# Side-chain swaps in a nanobody against a DUF1330 protein

The target is a DUF1330 domain-containing protein from Pseudomonadota.

Target sequence: MTAYFLAFGTVRDPDKLAEYIDRSGPSVAAFGGEFVGVSDQTQVLAGVHAHPRTAMFTFPDAATCRAWFESPMYHELEGLREAAADFVFLVFDV

Starting nanobody, numbered sequentially rather than by an antibody scheme: DVQLQESGGGLVQAGGSLRLSCAASGSISSFQSAGWWRQAPGKEREFVARIYPRGRAFLADSVKGRFTISIDSAENTLALQMNRLKPEDTAVYYCFAEELGRYWGQGTQVTVSS

The two are predicted to dock like this:
Amino acid sequence: MTAYFLAFGTVRDPDKLAEYIDRSGPSVAAFGGEFVGVSDQTQVLAGVHAHPRTAMFTFPDAATCRAWFESPMYHELEGLREAAADFVFLVFDV
Amino acid sequence: DVQLQESGGGLVQAGGSLRLSCAASGSISSFQSAGWWRQAPGKEREFVARIYPRGRAFLADSVKGRFTISIDSAENTLALQMNRLKPEDTAVYYCFAEELGRYWGQGTQVTVSS
């Protein structure tokens, strides 16, 4: 019962990113999300990928991650998220 | 790697207070989050508190209203103020930091006697 959530990003505004982490972090925790790691120096070994930042969390399953993403609690942060960085979010069950 | 060292543990009577500190080798204010877990003998680790870059805190229900988490940027330390302590709070307290990965301190013993 584990899903991996990946956030690939290009930071636009580091100050807004810090605010986004502050406000989104409790919402991730509320849905059982757990921090795994983050790097701002993502390396491409093959293929095409441009985002320097990669963050990784686990969730109980992909459905729970989707419920978090669609929750009013998290959804209200969409504007702040978009101001902070360009993100690609992925989730998959393992 | 981030090095973390706890201090401030000890023996205290129920109803009393303790303040734990955690010194870090990196800048605490630049971490993704930092906080405390605890482990009583024979039990799994239990989340206690977490603080995020702008100071927003998240505490376990069992300690809300009694514990406060803070960062002292000038001393580069994480603090856990524990008030109205109960025997159930007896545990080894570990600080953690989430920077590139998750890092743990060695732990400090808190013992609350009735």

All structures and binding effects here are computed, not measured, and experiments might show something different.

## Charged contacts in CDR3 and CDR2

The first step is R102M, in CDR3, and predicted binding is weaker. Binder Arg102 forms a salt bridge with Glu34 on a target strand. Methionine is long and flexible but uncharged, and the variant has no reliable modelled pose. Loss of the charge pair is a likely cause. The starting design remains the baseline, the best design so far.

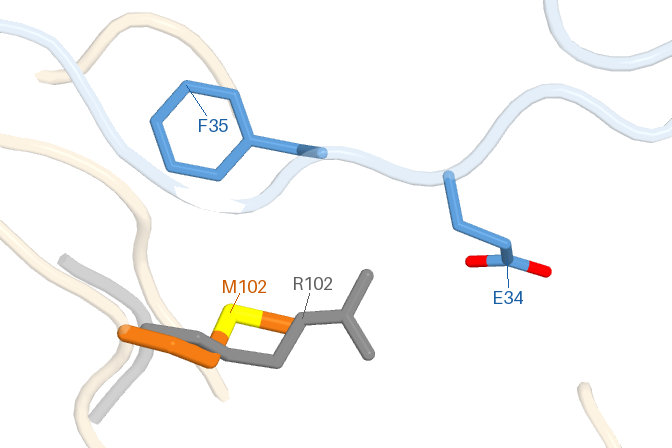
R102M overlaid on the earlier pose near target Glu34 and Phe35, with the old side chain in gray, the new one in orange and target residues in blue. Throughout, dashed lines are the polar contacts of just the one model drawn; the description keeps to bonds found in a majority of the models.

R54Q, in CDR2, comes out behind in the prediction. Binder Arg54 lies along a target helix, forming a salt bridge with Asp15 and a hydrogen bond to its backbone. It also touches Ala18 and Asp22, and bonds to Asp22 through its own backbone. Glutamine is shorter and neutral, probably a poorer match for this acidic surface. The variant's placement is uncertain, and Arg54 stays.

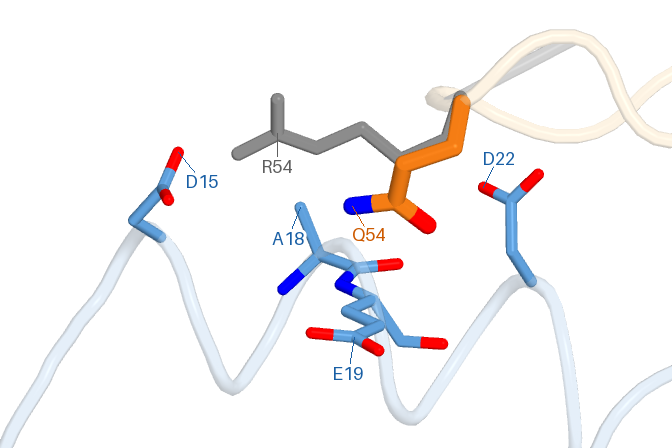
R54Q overlaid on the earlier pose, with target Asp15, Ala18, Glu19 and Asp22.

## CDR2 along the target helix

With P53S, the modelled interaction gets weaker. Binder Pro53 rests against target Ile21, and its ring restricts the CDR2 backbone. Serine offers less nonpolar surface and more flexibility, either of which could explain why the variant has no well-defined pose. The swap is dropped.

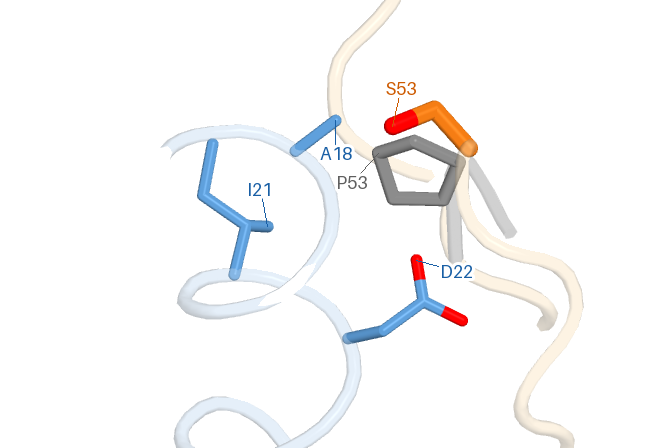
P53S overlaid on the earlier pose, with target Ala18, Ile21 and Asp22.

The next step, R56S, is expected to give a much stronger binder. Binder Arg56 touches target Asp22 and Pro26, but it also brings a positive charge close to target Arg23. Serine gives up the Pro26 contact, keeps the backbone hydrogen bond to Asp22 and adds another hydrogen bond to that residue. Binder Pro53 now touches Asp22 as well. Relief of charge repulsion and a closer fit around the aspartate plausibly both contribute. This design becomes the baseline.

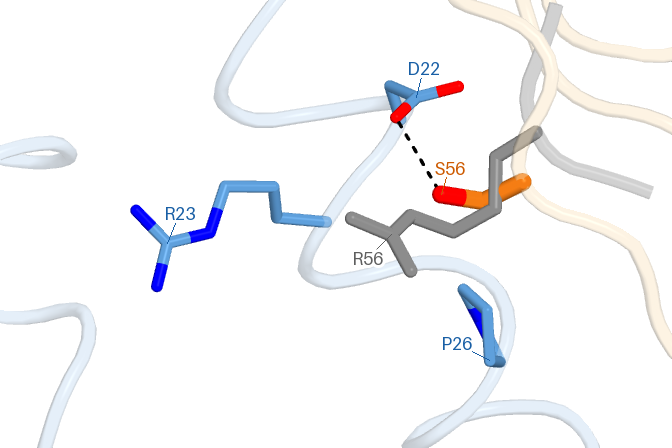
R56S beside target Asp22, Arg23 and Pro26.

F58Y leaves predicted binding about the same. Binder Phe58 covers a nonpolar patch formed by target Pro26, Ala29 and Ala30, and tyrosine covers the same residues. The added hydroxyl finds no hydrogen-bond partner on the target, so the baseline keeps Phe58.

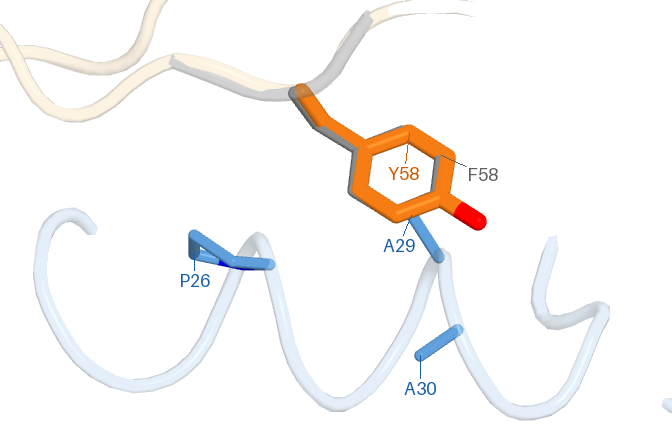
F58Y beside target Pro26, Ala29 and Ala30.

## Contacts across the helix and strands

Q32T+P53R is heavily disfavored by the calculation. In CDR1, binder Gln32 contacts target Phe35 and Val38 and forms a hydrogen bond with target Arg53, while binder Pro53 sits against Ile21 and Asp22. Threonine may be too short to reach the same partners, and arginine puts a long charged chain in place of a compact ring. The variant cannot be placed with confidence, and the loss cannot be assigned to either swap alone. Neither is kept.

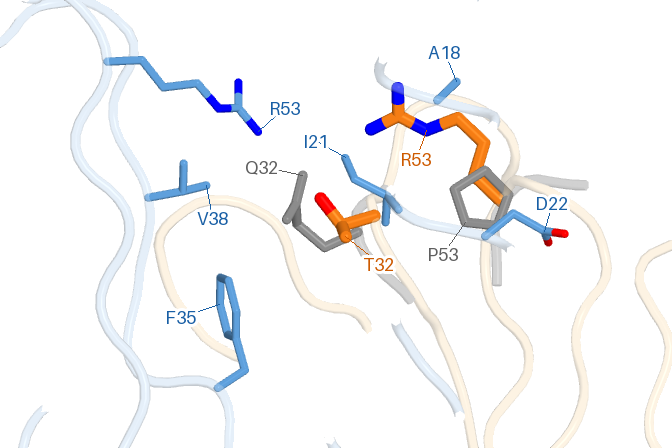
Q32T+P53R overlaid on the earlier pose, with target Ile21, Asp22, Phe35, Val38 and Arg53.

Predicted binding is much weaker with R54Y. Tyrosine is large and can donate a hydrogen bond, but it cannot reproduce the salt bridge between binder Arg54 and target Asp15. No dependable pose emerges. Together with the glutamine result, this suggests that neither bulk nor a neutral polar group substitutes for arginine, which is retained.

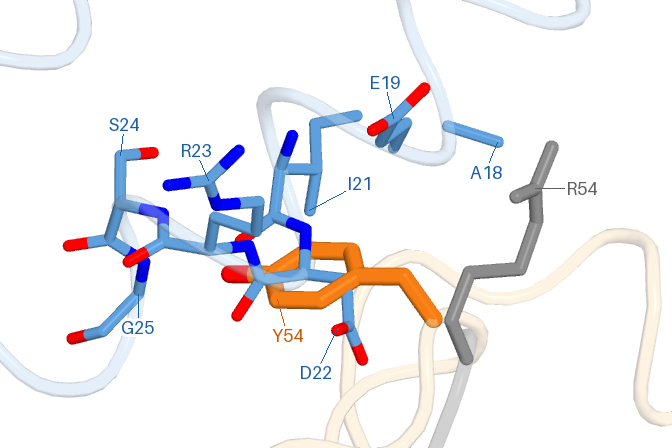
R54Y overlaid on the earlier pose, with target Ala18, Glu19, Asp22 and neighboring residues.

L100A, in CDR3, comes out far behind in the prediction. Binder Leu100 makes a backbone-to-backbone hydrogen bond with target Val38, whereas Ala100 holds no consistent contact with the target. Alanine has the same backbone groups, so the effect is presumably indirect: a larger side chain may help hold the loop where that bond can form. Leu100 remains in the baseline.

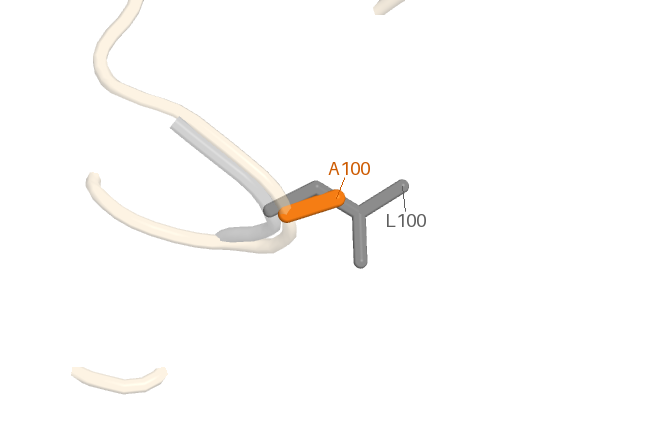
L100A, with the old binder overlaid on the new pose and no target residue close enough to draw.

The neighboring swap, E99H, makes no appreciable difference to the modelled interaction. Binder Glu99 only grazes target Phe35 and Val38, and histidine does likewise. With so little contact, the change in charge and shape appears to matter little. The baseline is unchanged.

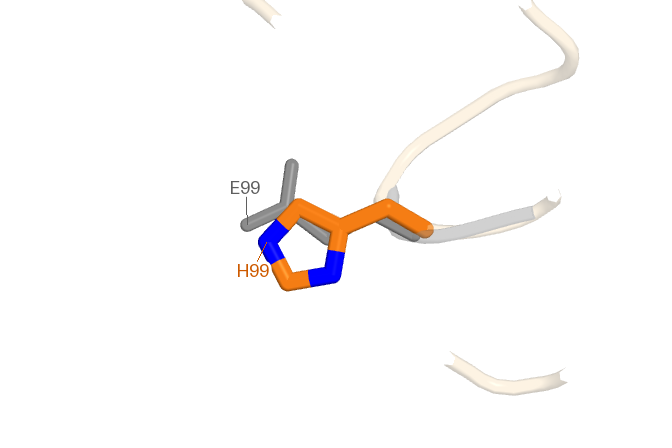
E99H, with no target residue close enough to draw.

With S56H, the nanobody is expected to be a much weaker binder. Histidine retains the hydrogen bonds and close contact that binder Ser56 makes with target Asp22, so the contacts do not explain the loss. Since serine also does better than arginine here, a preference for a small side chain is one possible reading. Ser56 stays.

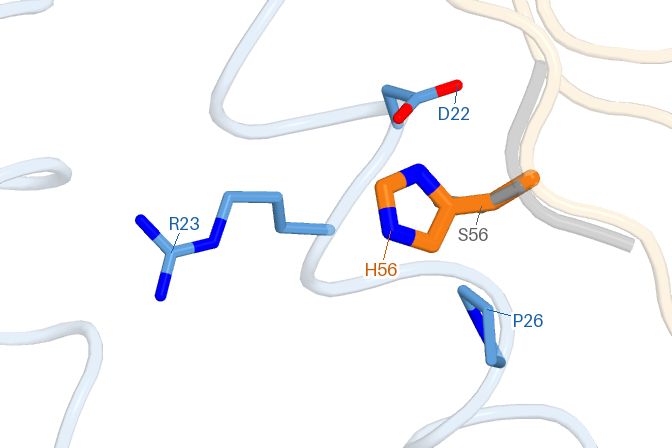
S56H beside target Asp22, Arg23 and Pro26.

Q32M+L100N is favored by the calculation. Binder Met32 loses the hydrogen bond that glutamine makes to target Arg53, but keeps the contacts with Phe35 and Val38 and also reaches Ile21. A flexible nonpolar chain is a reasonable match for these hydrophobic residues. Binder Asn100 preserves the backbone bond to Val38, showing that this bond does not require leucine. Neither swap is tested alone, so the gain belongs to the pair, and both enter the baseline.

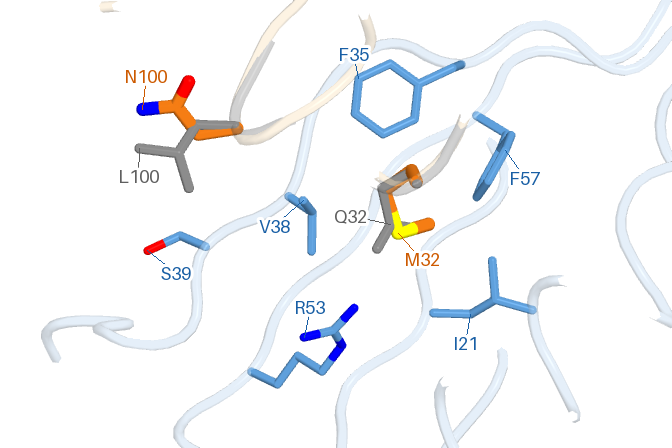
Q32M+L100N beside target Ile21, Phe35, Val38 and Arg53.

## The CDR2 contact surface

Predicted binding is essentially unchanged by F58M. In this baseline, binder Phe58 touches target Ala29 and Ala30, while methionine shifts to Pro26 and Ala29. The patch seems to accept nonpolar cover without requiring an aromatic ring. With nothing gained, Phe58 is retained.

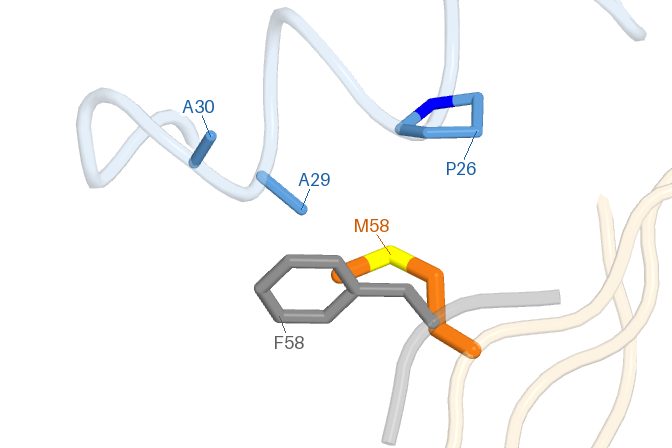
F58M beside target Pro26, Ala29 and Ala30.

The modelled interaction gets much weaker with R54S+S56L. Serine at binder position 54 lacks the length and charge to pair with target Asp15. Leucine at position 56 adds bulk and has no side-chain group that can hydrogen-bond to target Asp22. The resulting pose is unreliable. Other swaps at each position also lose ground, so either change could be responsible, and both are discarded.

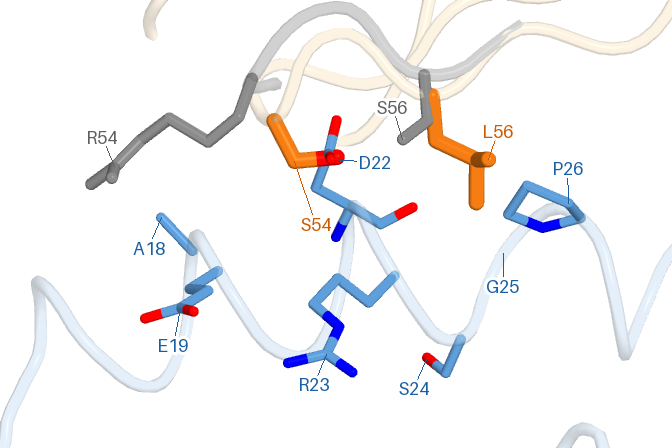
R54S+S56L overlaid on the earlier pose, with target Ala18, Glu19, Asp22, Arg23 and Pro26.

Y52N is expected to yield a far weaker binder. The ring of binder Tyr52 lies against target Asp22, Gly25 and Pro26, and the residue forms a hydrogen bond to the Gly25 backbone. Because glycine has no side chain, a flat ring can approach the helix closely there. Asparagine probably cannot cover the same surface or reach as far, and the model finds no convincing placement for the variant. Tyr52 stays.

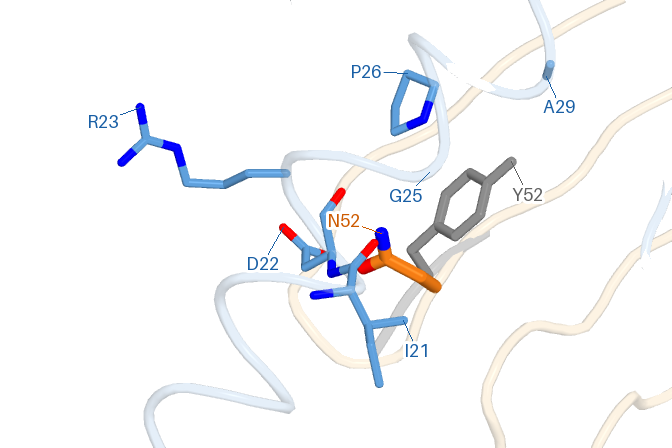
Y52N overlaid on the earlier pose, with target Asp22, Gly25, Pro26 and Ala29.

P53D also falls far behind in the prediction, and is dropped. Binder Pro53 contacts target Ile21 and Asp22, so an aspartate here would put a negative charge beside both a hydrophobic residue and another acid. The pose is again uncertain. As neutral serine is also disfavored, losing the proline ring probably matters in itself, with the charge a possible added cost.

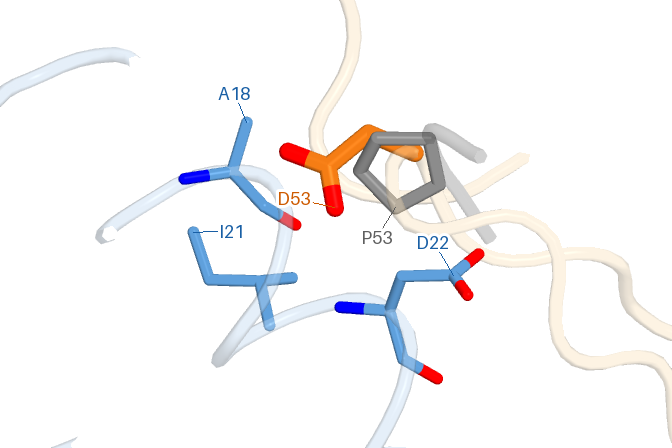
P53D overlaid on the earlier pose, with target Ala18, Ile21 and Asp22.

## The strand edge and the acidic sites

With G101V, in CDR3, predicted binding is stronger. Binder Gly101 makes only glancing contact with target Phe35 and Val36, and the same is true of valine, so the contacts do not account for the gain. A branched side chain may stiffen the loop next to the Asn100 backbone bond, though that is conjecture. Val101 is carried into the baseline.

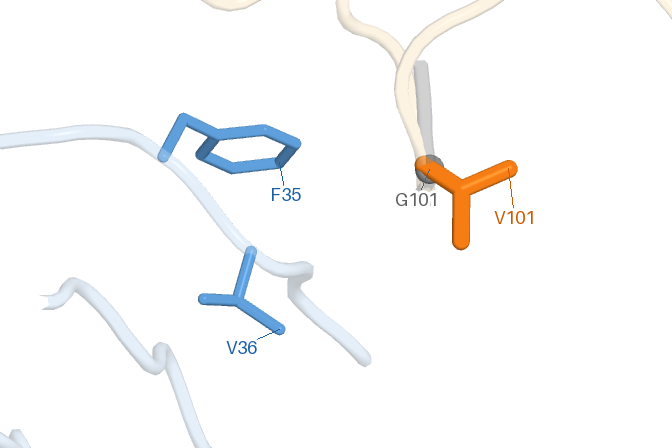
G101V beside target Phe35 and Val36.

R54D is strongly disfavored by the calculation. In the current baseline, binder Arg54 no longer shows the salt bridge to target Asp15, but it still bonds to the Asp15 backbone and to Asp22. Aspartate has no side-chain donor for the Asp15 backbone and brings a negative charge toward target Asp15, Glu19 and Asp22. The variant has no trustworthy pose. Arginine is kept, its reach and positive charge apparently suiting this stretch even without a direct salt bridge.

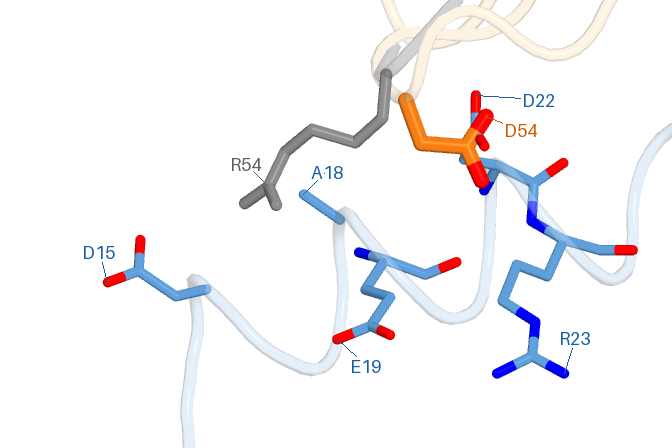
R54D overlaid on the earlier pose, with target Asp15, Ala18, Glu19, Asp22 and Arg23.

R102Y makes the modelled interaction much weaker. Tyrosine cannot form the salt bridge that binder Arg102 makes with target Glu34, and the complex is left poorly defined. Methionine and tyrosine differ in shape but both lack a positive charge, which points to charge as the feature that matters. Arg102 remains.

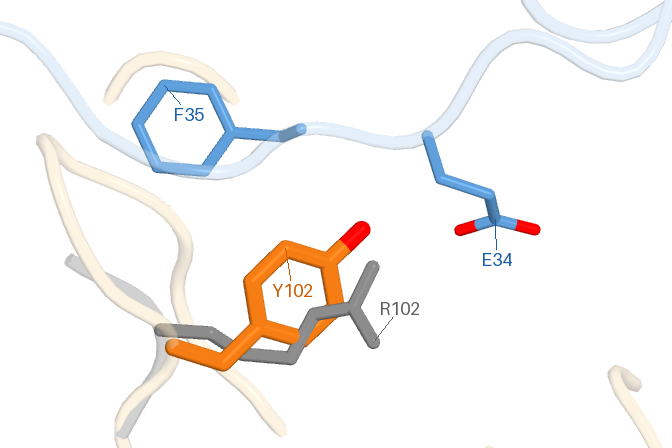
R102Y overlaid on the earlier pose, with target Glu34 and Phe35.

## The resulting interface

The best design overall carries Q32M+R56S+L100N+G101V. It is expected to be a much stronger binder than the starting nanobody, and its interface is predicted with confidence.

Final sequence: DVQLQESGGGLVQAGGSLRLSCAASGSISSFMSAGWWRQAPGKEREFVARIYPRGSAFLADSVKGRFTISIDSAENTLALQMNRLKPEDTAVYYCFAEENVRYWGQGTQVTVSS

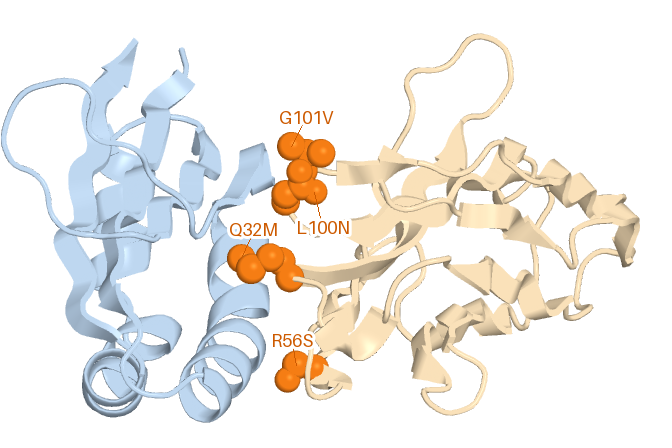
The whole final complex, with the target in pale blue, the binder in pale orange and the side chains that differ from the start as orange spheres.

On the helical part of the target, the predictions favor a CDR2 fitted closely around Asp22, which accepts backbone hydrogen bonds from binder Arg54, Gly55 and Ser56. They prefer a large aromatic hydrogen-bond donor at binder position 52, proline at 53, a long positive side chain at 54 and a small polar one at 56. Position 58 is more permissive, with phenylalanine, tyrosine and methionine covering the patch around target Ala29 about equally well.

On the strands, they favor a positive charge facing target Glu34. Binder Arg102 supplies it, joined in the final model by Arg50, which was never varied. Target Phe35 is contacted by binder Glu98, also untested, and by Met32, which extends to Ile21 and Val38. Methionine there is supported only in combination with Asn100. Position 100 appears to need a residue that maintains the backbone bond to target Val38, as leucine and asparagine do, and valine is preferred to glycine at 101.

The calculations argue against neutral replacements for binder Arg54 or Arg102, acidic residues at 53 or 54, bulky or positive side chains at 56 near target Arg23, and smaller substitutes such as asparagine at 52 or alanine at 100.